Side-chain edits to a minibinder against a thioesterase domain-containing protein

The starting design is a 76-residue minibinder that lays its first helix across the target and pairs its first strand with a target strand. The target is a thioesterase domain-containing protein from Pseudomonadota, possibly one domain of a longer chain. All structures and binding effects described here come from computation, and none is an experimental measurement.

Target sequence: MTDTGNNSLSIRIYYEDTDAGGIVYHANYLKYFERGRTEALRRVHGDISNLASDPASPILFVVASIQVDFKRPGHLDDIIRIKTDLVHAKGARLIFDQRAYRGDTLLVRADVVVAATDGTGRPCRLPASLAAALLPNGSAAN

Starting design: HSAIERARALARLREELMLAFADKPQERYLRRRAQGPDVSVSMRIDFEFVLFNGGLALVYRATLEERDADDPDDEQ

Structure prediction before any mutation:
Amino acid sequence: MTDTGNNSLSIRIYYEDTDAGGIVYHANYLKYFERGRTEALRRVHGDISNLASDPASPILFVVASIQVDFKRPGHLDDIIRIKTDLVHAKGARLIFDQRAYRGDTLLVRADVVVAATDGTGRPCRLPASLAAALLPNGSAAN
Amino acid sequence: HSAIERARALARLREELMLAFADKPQERYLRRRAQGPDVSVSMRIDFEFVLFNGGLALVYRATLEERDADDPDDEQ
Repeated sequence: MTDTGNNSLSIRIYYEDTDAGGIVYHANYLKYFERGRTEALRRVHGDISNLASDPASPILFVVASIQVDFKRPGHLDDIIRIKTDLVHAKGARLIFDQRAYRGDTLLVRADVVVAATDGTGRPCRLPASLAAALLPNGSAAN
Repeated sequence: HSAIERARALARLREELMLAFADKPQERYLRRRAQGPDVSVSMRIDFEFVLFNGGLALVYRATLEERDADDPDDEQ
């Protein structure tokens, strides 16, 4: 469907992902969403560790704000599809709309504000080329 | 020692705080599910930096909210 390298990541749920109540730990969705955002950046920039390791101008991405709605549980052996959409890229901020599905059923939804920060931990401007490549019509990037 | 090492440590601290708080809604979700129709649980975390003694300190505010299963997703 959309797994051909854009906006989607599929994750099988194992025992280690579930709590004593038999459902996926809510914190695990935050990890799955982070993987989704990392894949979106990697499609544009390749190895994103290069941004953090540039000795002249390191860029670290951090969550500035997150809003998560846990709507329905995930269970052992589910395949959960993480959809990641960048809806805003300006200044020092990226805003993602992320969703976790089982088939067509929405399990979890998140709004995530990510800040680009410099080597001192302060907000810094996104490189214009990166911001442009991440927008919805940037599928021609890399 | 270096500023980049401090920045990485602060980034890791954000992640650790976010993960530690994220499982609080799960207890409420399980309780509500056992009692009736599905409800959704929302959490929000906002981080801010504060300059302190020549460096950055991380402060956060976290909230938890329950919503009925019939609430539209666009109310978030």

Along the binder helix, A3 and I4 sit at the target loop containing G119 and T120, L19 and A22 rest against target A27 and L30, and Y29 and L30 meet target I23. Binder V41, M43, I45 and F47 make backbone hydrogen bonds with target F70, V68, I66 and A64, respectively. This design serves as the current lead until another outperforms it.

The first design carries A22S, which is predicted to be severely damaging. Binder A22 fits against target A27 and L30, whereas the serine variant cannot be placed reliably on the target. A hydroxyl is probably costly to bury against these nonpolar side chains. Alanine stays.

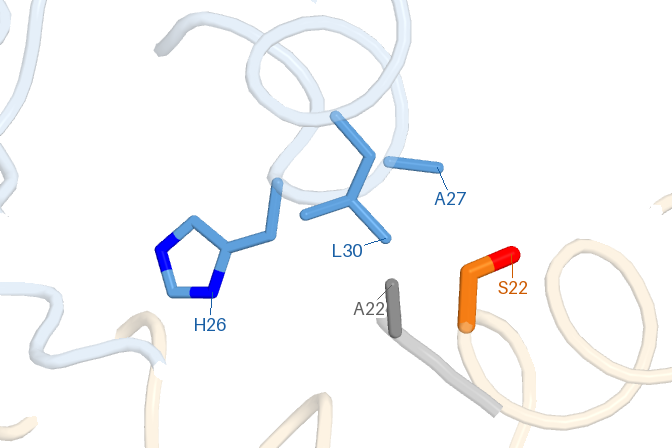
A22S, with the variant laid onto the earlier pose, showing the old side chain in gray, the new one in orange and target H26, A27 and L30 in blue. The close-ups each come from a single predicted structure, whose polar contacts are dashed; the discussion ignores those that don't recur across predictions.

With L30I, computed binding is essentially unchanged. The binder side chain trades contact with target I23 for contact with D19, and binder S40 loses its hold on target K71. The branched isomer offers no evident benefit and is not kept.

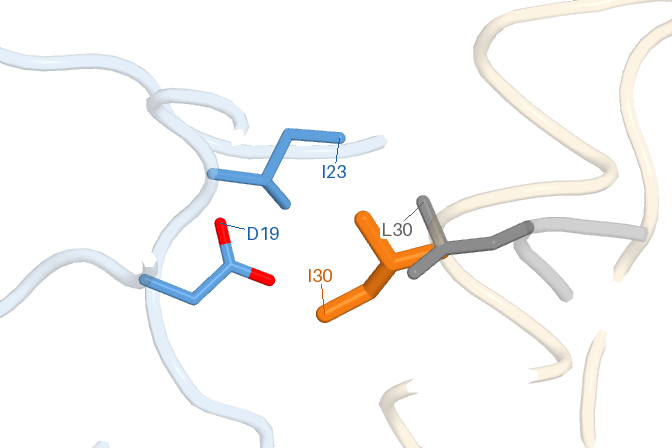
Binder edit L30I beside target D19 and I23.

L19D sends computed binding sharply down. The binder leucine lies against target A27, L30 and K31, and with aspartate no dependable pose emerges. Despite the nearby lysine, this patch appears to need a hydrophobic partner more than a short, charged one. The current lead stands.

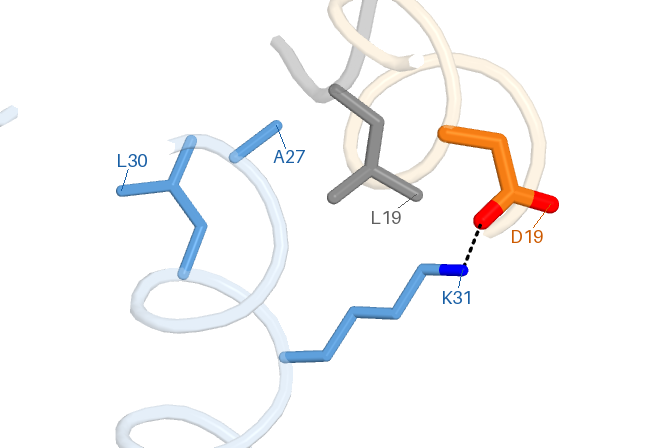
L19D with target A27, L30 and K31.

Together, R14N and L30K are predicted to be advantageous. Binder N14 keeps the arginine's hydrogen bond to the backbone of target V63 but gives up packing on V62. Binder K30 still touches target I23 and adds a salt bridge to D19. Lysine plausibly suits this spot by offering both a nonpolar stem and a positive tip, although neither edit is tested alone. Both enter the current lead.

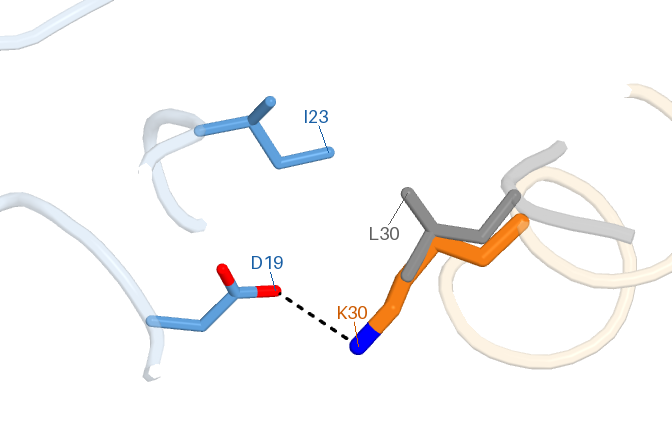
Binder edit L30K beside target D19 and I23.

The next design combines K30V and V41F, and computed binding falls steeply. Binder V30 loses the salt bridge and the contact with target I23, only grazing D19. Binder F41 retains the backbone bond to target F70 and adds packing on H26 and F70. Elsewhere, binder E75 gains a salt bridge to target R109, while the helix loses contacts with target G119 and H26. The lost charge pair or crowding by the new ring could be responsible, and both edits are dropped.

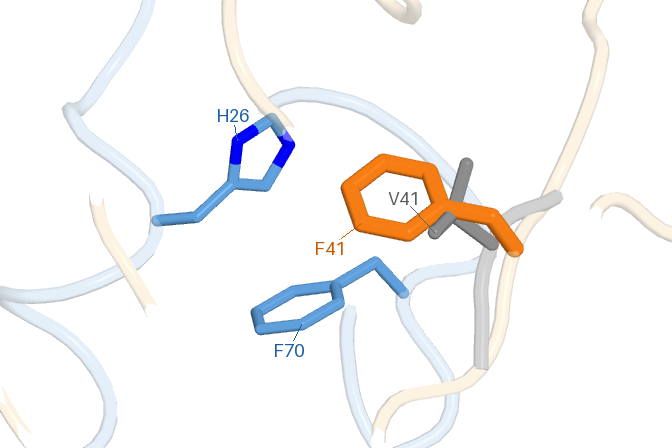
V41F with target H26 and F70.

Pairing N14I with I45L is predicted to be damaging. Binder I14 has no side-chain group that can hydrogen-bond to the backbone of target V63, and it merely brushes V62 and V63. Binder L45 preserves the packing and backbone pairing with target I66 and adds a backbone bond to S65. The missing polar contact seems the likelier cause, but the edits are not separated. Neither is retained.

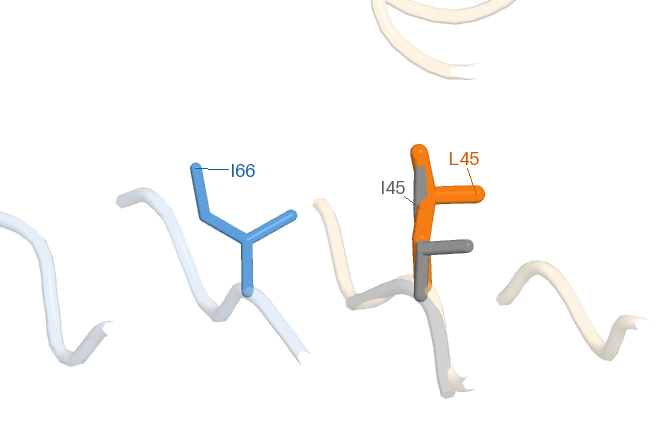
I45L against target I66.

E75D is predicted to be tolerated, with binding about level. The binder's loop glutamate only skims target K71, and the shorter aspartate has no persistent contact, so little seems to be at stake. The current lead keeps E75.

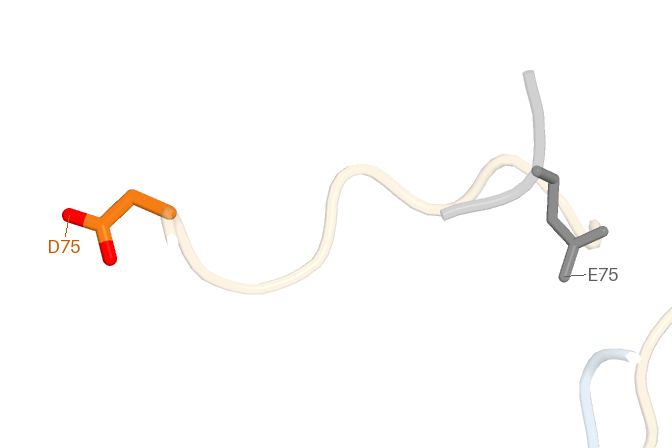
E75D, with the old binder laid onto the new pose and no target residue near enough to draw.

For D74E, computed binding hardly moves. Binder D74 makes marginal contact with target K71, and glutamate finds no stable partner despite its longer reach. The edit is set aside.

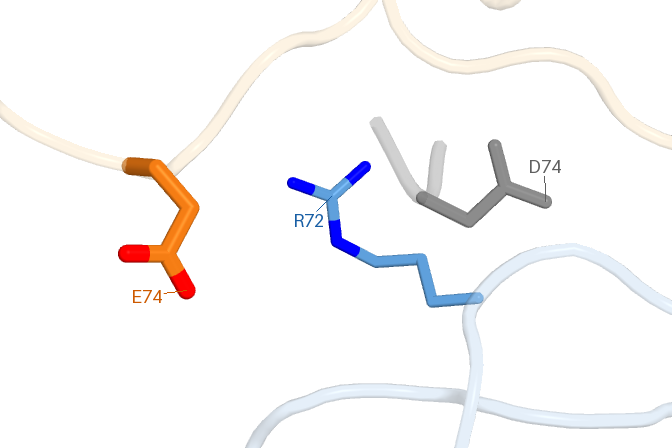
D74E near target R72, with the old binder laid onto the new pose.

Y29Q raises computed binding. In the current lead, the tyrosine rests on target I23 and H26. Glutamine instead hydrogen-bonds to target H26 and the backbone of F70, and also packs against F70. Its flexible amide seems to satisfy polar groups that the ring did not. Binder N14, P25 and R44 gain contacts with target V63, F70 and Q67, respectively, while binder A22 leaves target L30 and binder D23 loses its bonds to the target backbone. Y29Q is carried forward.

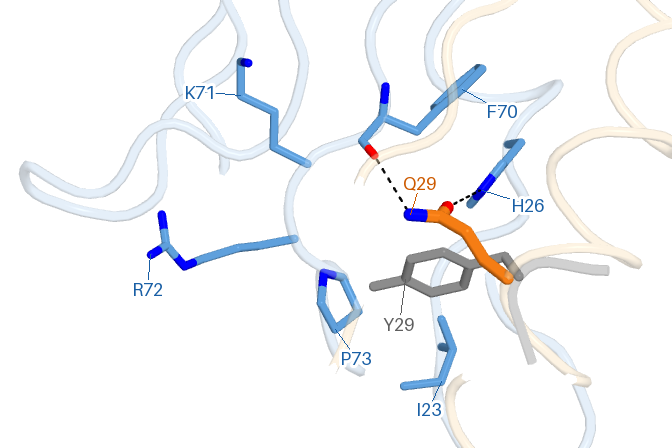
Y29Q among target I23, H26, F70, K71, R72 and P73.

A design with Q29E and R44E is predicted to be strongly damaging. Binder E29 loses both hydrogen bonds and scarcely reaches target H26. Binder E44 still lies against target Q67 but no longer bonds to S65 or Q67, and several helix contacts rearrange. Unlike glutamine and arginine, charged glutamate cannot donate a side-chain hydrogen bond, which may matter at either site. The current lead is unchanged.

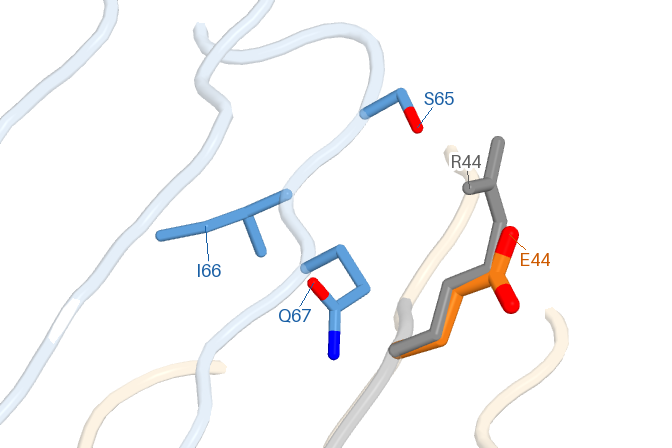
R44E with target S65, I66 and Q67.

Computed binding drops far when R44K accompanies F47M. Binder R44 had hydrogen-bonded to target S65 and Q67, and binder F47 had covered target V63 and A64. The variant has no trustworthy pose, so its contacts are unknown. Lysine may lack the bonding geometry of arginine, or methionine the broad face of phenylalanine. Both edits are discarded.

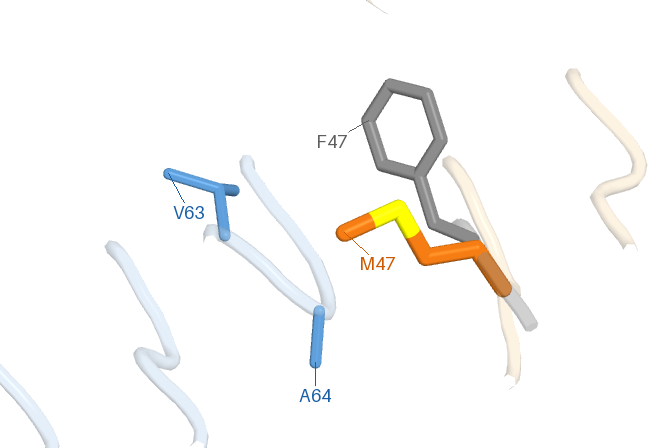
F47M near target V63 and A64, with the variant laid onto the earlier pose.

A69L is predicted to be advantageous. The alanine, in a binder loop, has no lasting target contact, whereas leucine packs on target K71 and hydrogen-bonds to it through the binder backbone. Further along, binder D73 gains a backbone bond to target R99, and binder D74 a salt bridge to target K71. Leucine may anchor the tail against the lysine's nonpolar stem. The gain comes even though D74 approaches the like-charged target D69 and binder F47 loses contact with target V63. This design becomes the current lead.

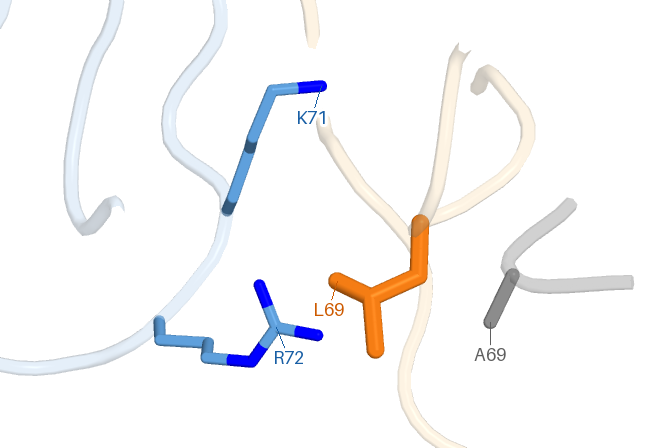
A69L beside target K71 and R72.

With L19T and V41A, computed binding goes down greatly. Binder L19 had contacted target A27, L30 and K31, binder V41 had paired with target F70, and the variant cannot be positioned with confidence. Loss of hydrophobic bulk at position 19 would fit the L19D result, but alanine also favors strands less than valine does. Neither edit is kept.

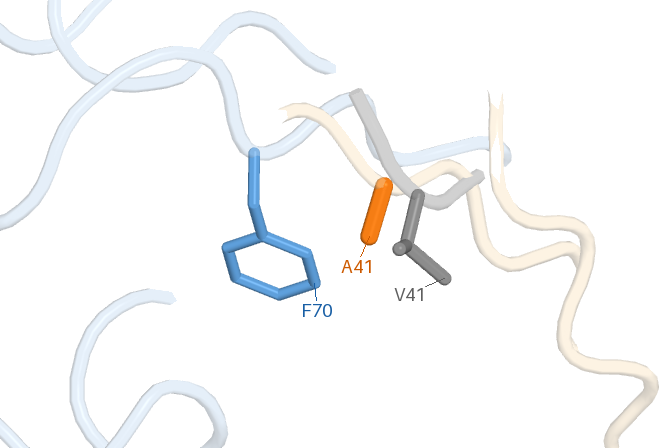
V41A with target F70.

R61E is predicted to be neutral. Neither side chain at this site on the binder's second strand steadily touches the target, which probably explains why reversing the charge is tolerated. Binder Q29 gains a hydrogen bond to the backbone of target K71 without evident benefit, and R61 stays.

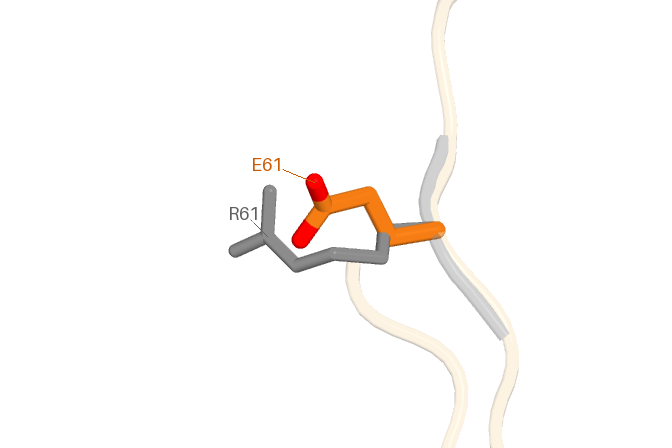
R61E, with no target residue close enough to draw.

A3R leaves computed binding about where it was. Both alanine and arginine lean on target T120, and the longer side chain finds no further partner. The current lead retains alanine.

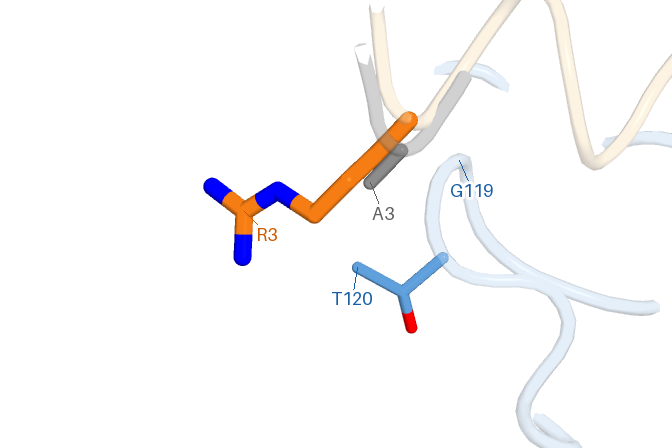
A3R beside target G119 and T120.

R33Y is predicted to be highly damaging. Binder R33 only glances off target P73, and tyrosine makes no consistent contact, so the local contacts do not explain the size of the loss. The effect may be indirect: binder P25 loses target H26 and F70, and binder Q29 its bond to the F70 backbone, while binder A22 and D23 gain contacts with target Y25, H26 and L30. This suggests a shifted helix, and the edit is rejected.

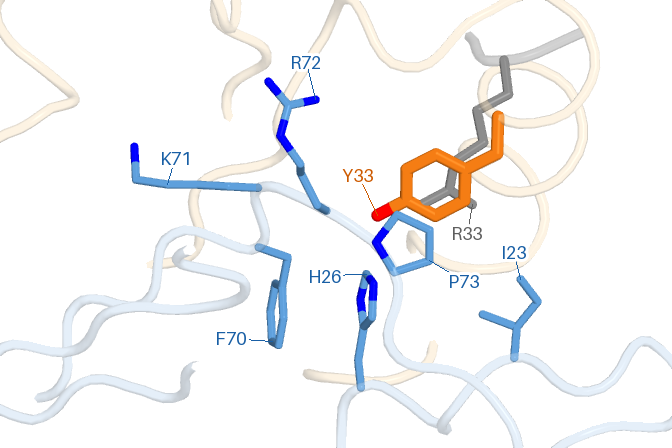
R33Y with target I23, H26, F70, K71, R72 and P73.

The best design overall carries R14N, Y29Q, L30K and A69L. Its predicted binding is far better than that of the starting design, and its interface is modelled with confidence.

Final design: HSAIERARALARLNEELMLAFADKPQERQKRRRAQGPDVSVSMRIDFEFVLFNGGLALVYRATLEERDLDDPDDEQ

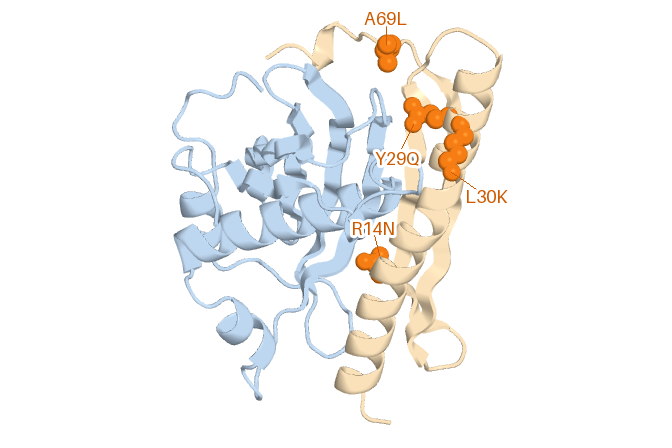
The final complex, with the target in pale blue, the binder in pale orange and side chains that differ from the start as orange spheres.

The predictions favor a binder whose strand, from V41 to F47, pairs with target residues A64 to F70, with hydrophobic M43, I45 and F47 for packing and R44 bonding to target S65 and Q67. On the binder helix, they favor leucine at 19 and a small nonpolar residue at 22 near target A27, and an amide at 29 that reaches target H26 and F70. Binder N14 and K30 are supported only as a pair, and the K30 salt bridge is not among the final contacts. Leucine at binder position 69 is favored against target K71, with the acidic tail meeting target K71, R72 and R109.

The predictions argue against polar replacements at binder positions 19 and 22 and against tyrosine at 33. Evidence from paired edits also cautions against glutamate at 29 and 44, resizing V41, nonpolar branched residues at 14 and 30 in place of asparagine and lysine, and even the conservative combination of R44K and F47M. Binder positions 3, 61, 74 and 75 accept the edits tried with no predicted gain, although the last two are tested only before A69L, when the tail has little contact with the target.